# Designing an antibody Fv against PgeF

The target is peptidoglycan editing factor PgeF from Synechocystis sp.

Target sequence: MTMGDDLWGWQNINGSPYLTCALLAPWPHAFFTRAFYPQLPEQLITYLDPQGKAFRVKQVHGDVTLTATEIGQTPLAPDSTHPPADGIISDAPHQGVWVASADCTPVLIGDLIGKRVAAIHAGWRGTKARIVPKTIDKFLALGSELKDLRVALGPAIAGEVYQVDPWVALEVGQSVQAVQKLATEEQQWDHLSTMVNPPVLPDAEPEKYRLDVRRINQLQLLELGFAQEQIAVAPHCTFQMEELFFSYRRTHTKEVQWSGIVSY

Starting Fv, numbered sequentially along each chain: VH: QVQLVESGGGVVQPGRSLRLSCAASGFTFSYYAMHWVRQAPGKGLEWVAIIWYDGDNEYYADSVKGRFTISRDNSKNTLYLQMNGLRAEDTAVYYCARQYEDWGTDEYLPFDYWGQGTLVTVSS VL: EIVLTQSPDFQSVTPKEKVTITCRASQSIGTSLHWYQQKPDQSPKLLIKWASQSISGVPSRFSGSGSGTDFTLTINSLEAEDAAAYYCHQTYRLPHTFGPGTKVDIK

The two are predicted to dock like this:
């Protein structure tokens, strides 16, 4: 991998921009922008694979990832046409797996050898509960090898603007095992705030911190043994880039963008 | 339809304990953070505690910290408040409240459904 | 802890007149401020979320405005069933807090 390469590329359909990641080039995929609202995965998948079937879940900020087969076997969430989960792994060709976001991290994963793909919705609650490592464990249980996986952490609210309460910053930080193992909270705070590219930043308000959820997810992946070259982290902030993305923190409204990846 | 029904209130002496229950129906209980809010007779609302979806995370108002324990049993759709070391100032109607859910967000949200309340009176 | 204050403590208002209730926060809370109605002998009911956003099933005569530290609930044309206590509520941080309430009666 060269440090001069741009892993993130803008694409366009009829004037509407969407983002792709070079690590996921083998698979049709997209981090769509607000310009595609109100289109749903069942429509959006036709841009990626006209033969594809879209799979989605009722996201509940939990730590559950379902296979496409398991989605058909899982009882629906009340008031929803979808079962409750926050991640999806493909188990056959031509399956598009999708997550919605408006500040939470959309994570797309491809297996170069095993052919499986995944989409994960990772907010701070799901990140604290380690949904990404649990999904990686599910890939491994299905026969994937860690070295064959490629992970893209898509557009989300950036750490430099994501104001949270101290307990949130600390508890999410403790989902990184190197942090959790430290003997005192003071040591945990010091580690989280002073490491290279720290996931916890100060806020001008003394009873607040700023939390980089994408950085926490990256740290979790590195602890599992991923090489840095297997992980791409989007620099795009959904809060700051209003023309491109919806942000729940910005507007407190329910509009979302979709991110998806299709197996072959 | 969403329903929340509190029970377990009563008259107790200072220093004693009570356990309140809130039975939930008409929605998937395990998807919602739940709160206790109390109201002393003739007074305003005071937030008491939150418990998150799976029951492993709680936060308390300073006035009750160390004495009250919020818990939930998602298999029984029931929220609990264990109140130990009760004091006269704990006298109130206790409401359980469901945190509003607005698509996919990790934000703190207001409370869209409340129970009828159960009265706790702490008097010697 | 974030302290909310409300003004006035009490209003007696002729039907069809406008009611204005203010809530002030001890620090900026952005728009993380919500309004509840509590009718006599009833539990609270959510009226307004995020300072100004409407709630399905709440009459359009109720509206909210403000950001930062100063917030207003307005009832444009008071109806008899609007006699109640009104509370503001902040969710900017834990612990959550409520204002002390404003009681509105019909003259």
């Amino acid at each position: 991998m060269t440090m001069g390469d741009d892993l993130w590329g803008w694409q366009n359909i009829n004037g509407s921009p969407y983002l792709t990641c070079a690590l996921l080039a083998p698979w049709p995929h997209a981090f769509f922008t607000r310009a595609f609202y109100p289109q749903l995965p069942e429509q959006l998948i036709t841009y990626l694979d006209p033969q594809g079937k879209a799979f989605r879940v009722k996201q509940v900020h939990g730590d559950v990832t379902l296979t496409a087969t398991e989605i058909g076997q899982t009882p629906l969430a009340p008031d929803s046409t979808h079962p409750p989960a926050d991640g999806i792994i493909s188990d056959a060709p031509h399956q598009g797996v999708w997550v919605a976001s408006a500040d939470c991290t959309p994570v797309l994963i491809g297996d170069l050898i095993g052919k499986r793909v995944a989409a994960i919705h990772a907010g701070w609650r799901g990140t604290k509960a380690r949904i990404v490592p649990k999904t990686i464990d599910k890939f491994l249980a299905l026969g994937s090898e860690l070295k064959d996986l490629r992970v893209a952490l898509g557009p989300a609210i950036a750490g430099e603007v994501y104001q949270v309460d101290p307990w949130v910053a600390l508890e999410v930080g403790q989902s990184v095992q190197a942090v959790q193992k430290l003997a005192t909270e003071e040591q945990q705070w010091d580690h989280l705030s002073t490491m290279v590219n720290p996931p916890v930043l100060p806020d001008a308000e003394p009873e607040k911190y700023r939390l980089d959820v994408r950085r926490i997810n990256q740290l979790q992946l590195l602890e599992l043994g991923f090489a840095q070259e297997q992980i791409a982290v989007a620099p795009h902030c959904t809060f700051q880039m209003e023309e491109l993305f919806f942000s729940y923190r910005r507007t407190h409204t329910k509009e979302v963008q979709w991110s998806g990846i299709v197996s072959y | 339809q969403v329903q929340l029904v509190e029970s377990g209130g009563g008259v107790v002496q200072p220093g004693r304990s009570l356990r309140l229950s809130c039975a939930a129906s008409g929605f998937t209980f395990s998807y919602y953070a739940m709160h206790w809010v109390r109201q002393a007779p003739g007074k305003g609302l005071e937030w008491v505690a939150i418990i998150w979806y799976d029951g492993d995370n709680e936060y308390y108002a300073d006035s009750v910290k160390g004495r009250f324990t919020i818990s939930r049993d998602n298999s029984k759709n029931t929220l609990y408040l264990q109140m130990n070391g009760l004091r006269a100032e704990d006298t109130a109607v206790y409401y359980c409240a469901r945190q509003y859910e607005d698509w996919g967000t990790d934000e703190y949200l207001p409370f869209d459904y409340w129970g009828q309340g159960t009265l706790v009176t702490v008097s010697s | 802890e974030i302290v909310l204050t409300q003004s006035p403590d009490f209003q007696s208002v002729t039907p069809k007149e406008k009611v204005t209730i203010t809530c002030r926060a001890s620090q900026s809370i952005g728009t993380s401020l919500h309004w509840y109605q509590q009718k006599p002998d009833q539990s609270p009911k959510l009226l307004i979320k995020w300072a100004s956003q409407s709630i399905s099933g709440v009459p359009s005569r109720f509206s909210g405005s403000g950001s930062g530290t100063d917030f207003t609930l307005t009832i444009n044309s008071l109806e008899a069933e609007d006699a109640a206590a009104y509370y503001c509520h902040q969710t900017y941080r834990l612990p959550h807090t409520f204002g002390p309430g404003t009681k509105v009666d019909i003259k």

All structures and binding effects described here are computed predictions, not measurements.

## Design 1: heavy-chain p.Tyr100Thr

Swapping heavy-chain Tyr100 in CDR-H3 for threonine leaves the modelled interaction about the same, and the starting Fv remains the template, the best design so far. Neither residue keeps a steady hold on PgeF, which may explain why the ring is dispensable. The pose does shift: CDR-H1 loses contact with target Ala77, Pro78 and Pro84, while heavy-chain Asp54 gains a salt bridge to target Lys128.

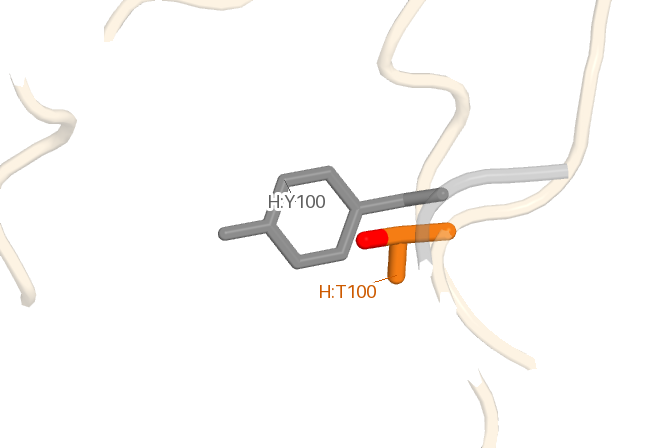
Heavy-chain p.Tyr100Thr, with the old side chain gray and the new one orange; target residues, blue in close-ups, are too distant to appear. In every panel, a dashed line is a polar contact in that particular model; the text counts only contacts that most of the models share.

## Design 2: heavy-chain p.Gly104Ser

With serine replacing heavy-chain Gly104 in CDR-H3, the modelled interaction gets stronger, and this becomes the template. Glycine makes a backbone hydrogen bond to target His61. Serine gives that up and lightly brushes target His61, Ala102, Tyr248, Thr253, Lys254 and Val256, while heavy-chain Trp103 gains contact with target Gln59. A small side chain may fill spare room here, though such faint contacts are an incomplete explanation.

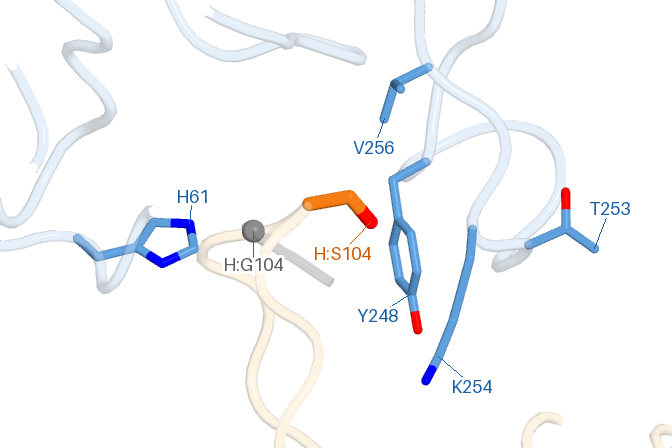
Heavy-chain p.Gly104Ser among target His61, Tyr248, Thr253, Lys254 and Val256.

## Design 3: light-chain p.Tyr92Leu

Leucine in place of light-chain Tyr92 in CDR-L3 comes out behind in the prediction and is dropped. Tyrosine hydrogen-bonds to target Gln163 and Glu205, rests against both and Lys208, and bonds to that lysine through its backbone. Leucine only grazes Gln163 and Lys208. This polar patch probably suits a ring that can hydrogen-bond better than a branched hydrocarbon.

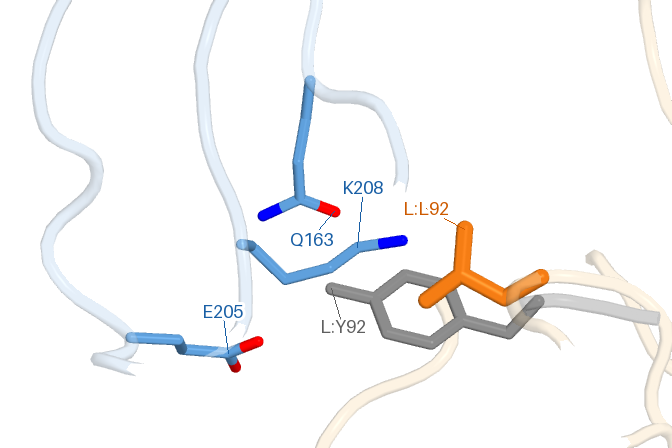
Light-chain p.Tyr92Leu beside target Gln163, Glu205 and Lys208.

## Design 4: heavy-chain p.Thr105Ser

Trimming heavy-chain Thr105 in CDR-H3 to serine makes little difference to the prediction, so the template keeps threonine. Both residues lie against target Tyr248 and make a backbone hydrogen bond to target His61, although the backbone bond to target Arg125 disappears. Threonine's extra methyl group seems to matter little here.

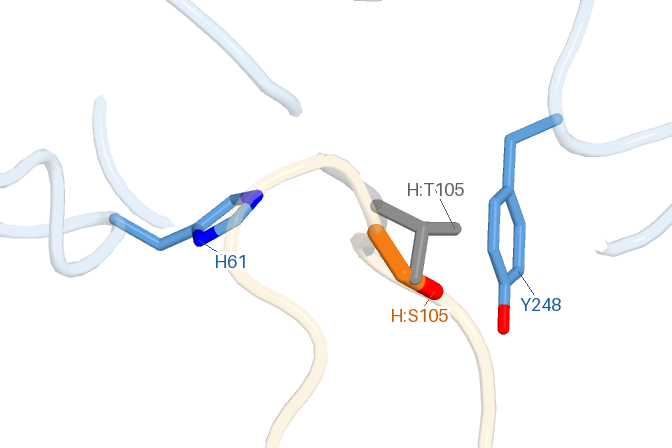
Heavy-chain p.Thr105Ser with target His61 and Tyr248.

## Design 5: heavy-chain p.Ala33Glu/p.Gln99His

Glutamate at heavy-chain 33 in CDR-H1 and histidine at heavy-chain 99 in CDR-H3 come out level in the prediction, and neither is kept. Unlike alanine, glutamate reaches target Arg125 and forms a salt bridge. Position 99 has no lasting target contact before or after. Heavy-chain Tyr53 and Thr105 lose interactions with that same arginine, so the new bridge may merely replace them, or histidine may cancel a gain.

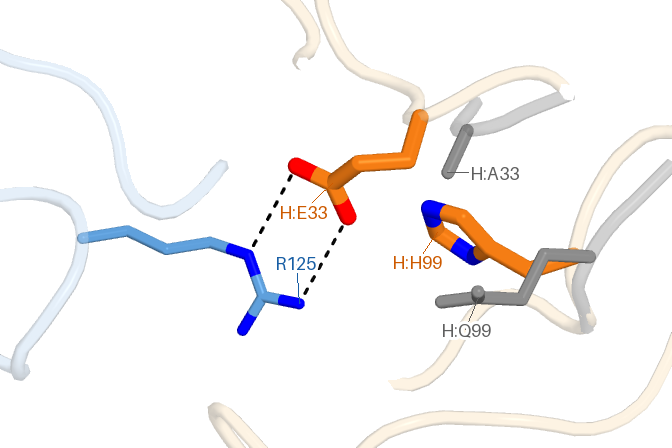
Heavy-chain p.Ala33Glu/p.Gln99His with target Arg125.

## Design 6: heavy-chain p.Ala33Asp/p.Ile50Tyr and light-chain p.Tyr92His

Combining heavy-chain Asp33 and Tyr50 with light-chain His92 leaves predicted binding about where it was, and the template stands. Heavy-chain Ala33 and Ile50 make no steady contact, whereas Asp33 forms a salt bridge with target Arg125, and Tyr50 in CDR-H2 hydrogen-bonds to that arginine and leans on target Trp167. Light-chain His92 preserves the bonds to target Glu205 and Lys208 but loses Gln163. Plausible new contacts do not necessarily add up to a net gain.

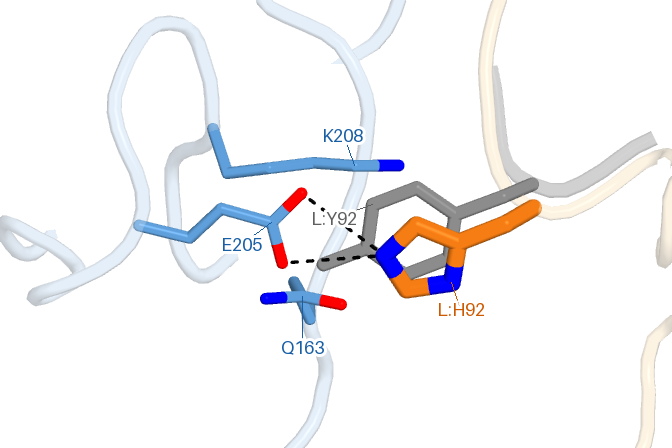
Light-chain p.Tyr92His near target Gln163, Glu205 and Lys208.

## Design 7: heavy-chain p.Gln99Glu/p.Ser104Gly

The modelled interaction gets stronger when heavy-chain 99 becomes glutamate and 104 returns to glycine, and both swaps enter the template. Glu99, like glutamine, has no stable target partner. Gly104 skims target His61, Ala102, Cys104 and His121, giving up serine's light contacts around target Lys254. Farther away, heavy-chain Thr28 trades contact with target Pro78 for Ala77 and hydrogen bonds to Asp79.

Only Glu99 now differs from the starting Fv. That suggests an indirect benefit, perhaps through charge or loop shape, which its own contacts cannot explain.

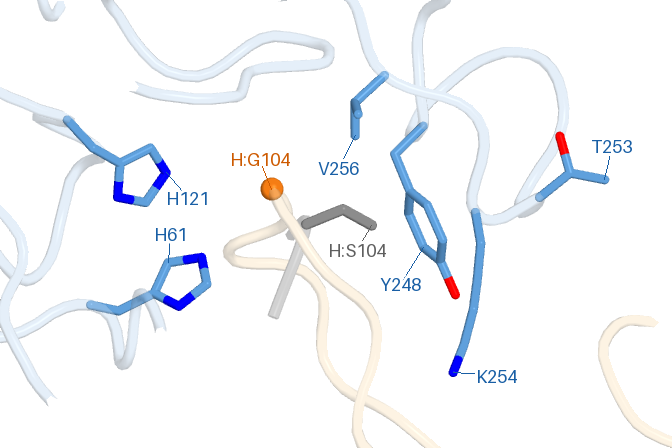
Heavy-chain p.Ser104Gly among target His61, His121, Tyr248, Thr253, Lys254 and Val256.

## Design 8: heavy-chain p.Trp52Glu/p.Thr105Ser/p.Asp106Asn

With heavy-chain Glu52, Ser105 and Asn106, the modelled interaction gets weaker, and the swaps are discarded. In the template, Asp106 of CDR-H3 nestles against target His61, Gly123, Trp124 and Arg125, hydrogen-bonds to the backbone of the last two, and pairs with the arginine's charge. In the shifted pose, neutral Asn106 instead lies against target Trp124, Val164 and Val168, with backbone bonds to Tyr162 and Arg249.

Heavy-chain Glu52 in CDR-H2 keeps tryptophan's contact with target Trp167 but not Arg125, and heavy-chain Ser105 loses the bond to target His61. Disruption around target Arg125 is a likely cause, but no single swap can be blamed.

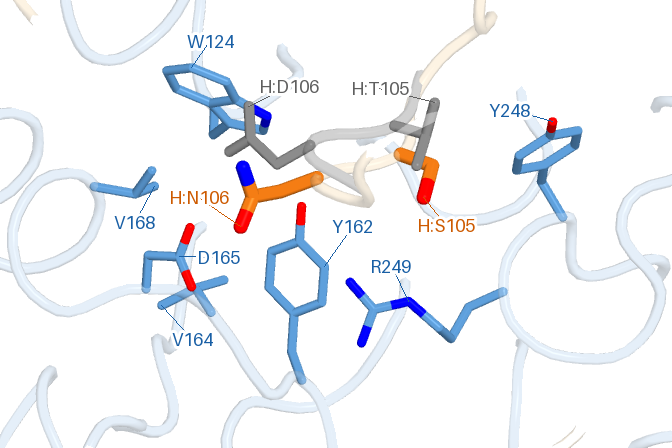
Heavy-chain p.Thr105Ser/p.Asp106Asn, with the old binder laid onto the new pose, near target Trp124, Tyr162, Val164, Val168, Tyr248 and Arg249.

## Design 9: heavy-chain p.Tyr31Leu/p.Asp106Tyr/p.Glu107Asp and light-chain p.Arg93His

Heavy-chain Leu31, Tyr106 and Asp107 with light-chain His93 finish about even in the prediction, leaving the template unchanged. The pose shifts, and Tyr106 exchanges aspartate's bonds to target Trp124 and Arg125 for broad packing and hydrogen bonds to target Asp165 and Trp167. Heavy-chain Asp107 retains the salt bridge to target Arg249, bonds to His252, and escapes the like charge of target Asp103.

Heavy-chain Leu31 in CDR-H1 loses most of tyrosine's packing, and light-chain His93 trades a salt bridge with target Glu207 for a hydrogen bond to Glu205. Gains and losses appear to balance, so heavy-chain Asp106 is replaceable in at least this combination.

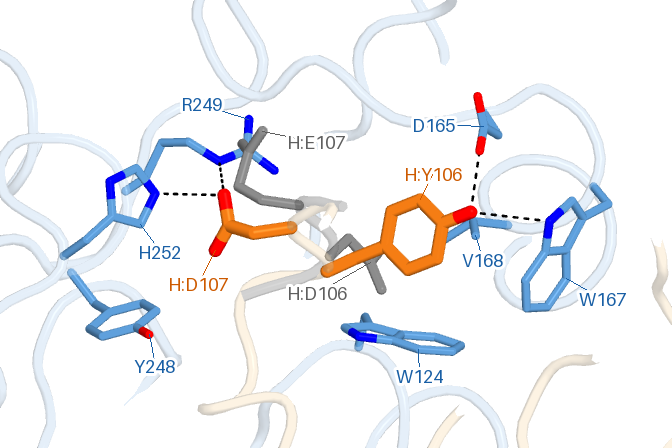
Heavy-chain p.Asp106Tyr/p.Glu107Asp, with the old binder laid onto the new pose, near target Trp124, Asp165, Trp167, Arg249 and His252.

## Design 10: heavy-chain p.Ala33Asp/p.Glu99Gln/p.Gly104Ser and light-chain p.Tyr92His

Heavy-chain Asp33, Gln99 and Ser104 with light-chain His92 come out ahead in the prediction and form the new template. Asp33 adds a salt bridge to target Arg125 where alanine made no contact, while heavy-chain Asp106 relinquishes its own. Heavy-chain Ser104 replaces glycine's faint contacts with packing against target Lys254, and position 99 still has no steady partner. Light-chain His92 holds target Glu205 and Lys208 without tyrosine's bond to Gln163.

The credit belongs to the set. Design 6 differs from this one only by heavy-chain Tyr50, which suggests that the bulky ring carries a cost despite its contacts.

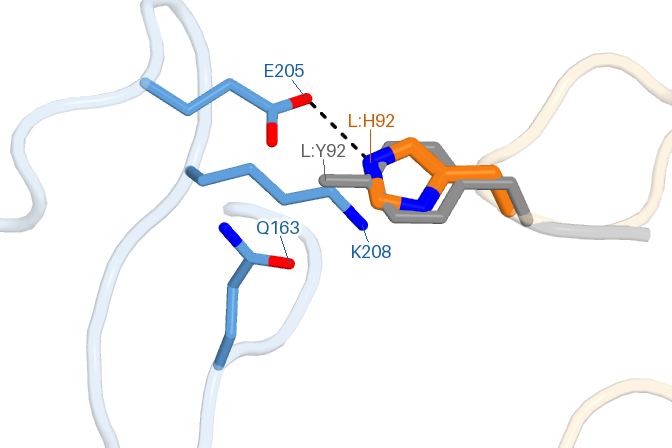
Light-chain p.Tyr92His alongside target Gln163, Glu205 and Lys208.

## Design 11: heavy-chain p.Gln99His

Histidine alone at heavy-chain 99 makes the modelled interaction weaker, so glutamine stays. Neither residue engages PgeF steadily, but contacts change elsewhere. Heavy-chain Trp52 loses its packing with target Arg125, heavy-chain Tyr59 leaves target Trp167, and heavy-chain Glu101 approaches the like charge of target Asp79. Some hydrogen bonds also form, yet the ring may unsettle the surrounding loops.

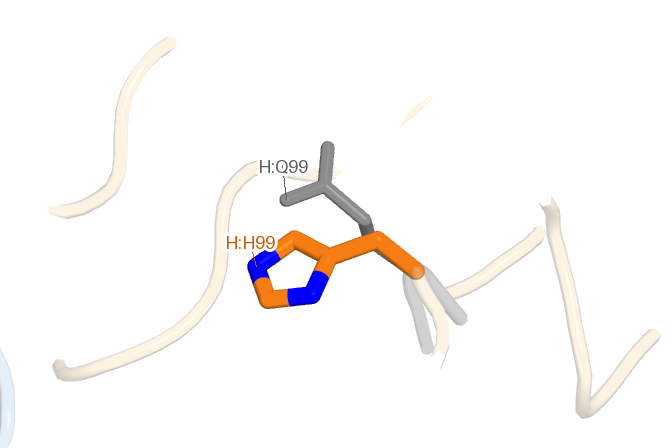
Heavy-chain p.Gln99His, with no target residue near enough to draw.

## Design 12: heavy-chain p.Gln99His/p.Thr105Ser and light-chain p.His92Tyr

Heavy-chain His99 and Ser105 with light-chain Tyr92 fall far behind in the prediction and are not carried forward. His99 again lacks a steady target contact. Ser105 leaves threonine's place against target Tyr248 to lie against His61 and Arg125. Light-chain Tyr92 gains target Gln163 but loses Glu205, and heavy-chain Tyr31 and Trp52 both shed packing. His99 is a suspect given design 11, but these contacts do not explain the size of the drop.

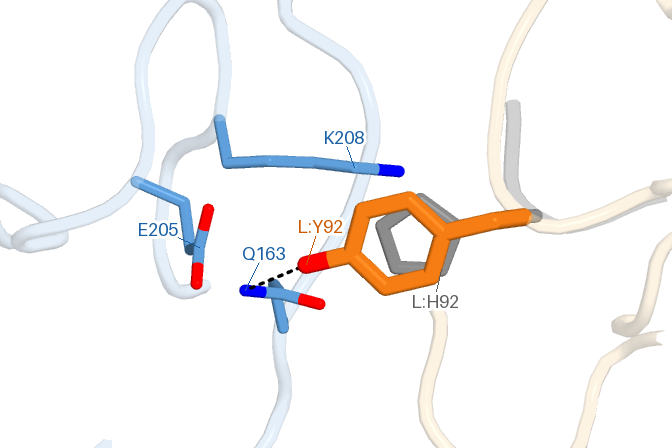
Light-chain p.His92Tyr with target Gln163, Glu205 and Lys208.

## Design 13: heavy-chain p.Thr105Ser and light-chain p.His92Tyr

Predicted binding is essentially unchanged with heavy-chain Ser105 and light-chain Tyr92, and the template stays. Ser105 loses threonine's backbone bond and packing, merely brushing target His61. Tyr92 keeps histidine's partners and adds a hydrogen bond to target Gln163. This is design 12 without heavy-chain His99, so the comparison ties that large loss to histidine in this background.

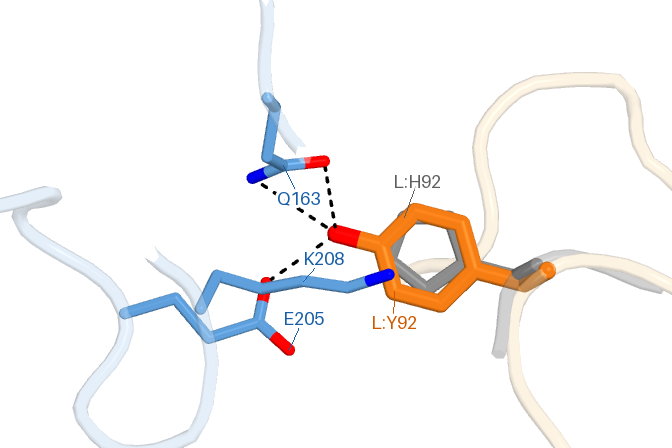
Light-chain p.His92Tyr next to target Gln163, Glu205 and Lys208.

## Design 14: heavy-chain p.Gln99His/p.Thr105Ser and light-chain p.Ser28Arg

Heavy-chain His99 and Ser105 with light-chain Arg28 in CDR-L1 probably come out behind in the prediction, and none is adopted. Arg28 just reaches target Glu205, without a salt bridge, where serine had no partner. Heavy-chain Ser105 preserves threonine's contacts, and His99 makes none that last. Heavy-chain Tyr31 and Trp103 lose contact with target Ala77 and Ala100, respectively. An indirect cost of His99 would fit, though it is not isolated here.

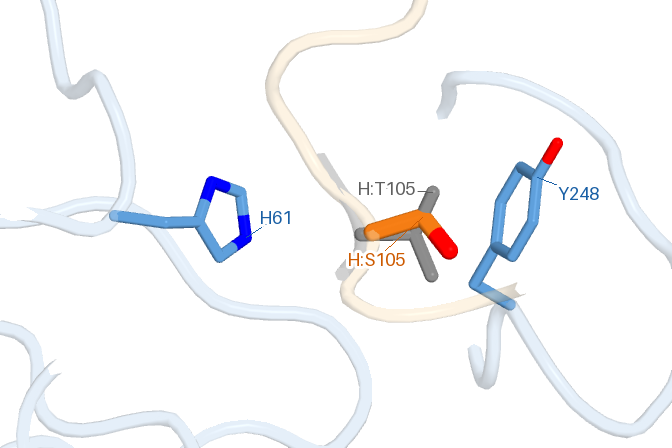
Heavy-chain p.Thr105Ser beside target His61 and Tyr248.

## What the predictions favor against PgeF

Design 10 is the best overall and comes out far ahead of the starting Fv in the prediction, with a confidently modelled interface. It carries heavy-chain p.Ala33Asp/p.Gly104Ser and light-chain p.Tyr92His.

Final Fv: VH: QVQLVESGGGVVQPGRSLRLSCAASGFTFSYYDMHWVRQAPGKGLEWVAIIWYDGDNEYYADSVKGRFTISRDNSKNTLYLQMNGLRAEDTAVYYCARQYEDWSTDEYLPFDYWGQGTLVTVSS VL: EIVLTQSPDFQSVTPKEKVTITCRASQSIGTSLHWYQQKPDQSPKLLIKWASQSISGVPSRFSGSGSGTDFTLTINSLEAEDAAAYYCHQTHRLPHTFGPGTKVDIK

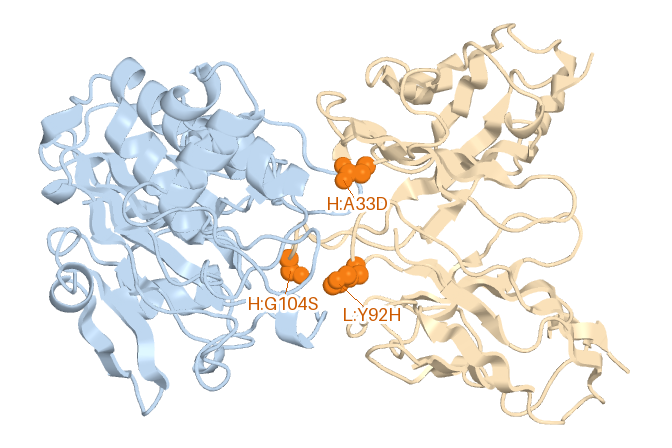
The whole final complex, with PgeF pale blue, the Fv pale orange and side chains that differ from the start as orange spheres.

Heavy-chain CDR-H3 carries much of the modelled interface. Its Trp103 lies against target Ala100, Val256 and Trp258, its Asp106 bonds to the backbone of target Trp124 and Arg125, its Glu107 pairs with target Arg249, and its Tyr108 meets target Asp165 and Trp167. Light-chain Thr31, Trp50 and Gln53 surround target His252. Most of these positions are never varied, so their importance is inferred from contacts.

The predictions favor a combination of a short acid at heavy-chain 33 and tryptophan at heavy-chain 52 around target Arg125, a small residue such as serine at heavy-chain 104, and threonine or serine at heavy-chain 105. At light-chain 92 they favor a hydrogen-bonding ring, histidine or tyrosine, facing target Glu205 and Lys208. Glutamine or glutamate suits heavy-chain 99.

They disfavor leucine at light-chain 92, the joint replacement of heavy-chain Trp52, Thr105 and Asp106 by glutamate, serine and asparagine, and probably tyrosine at heavy-chain 50. They also argue against histidine at heavy-chain 99, which breaks even only alongside heavy-chain Glu33 and can weaken predicted binding without any steady contact with the target.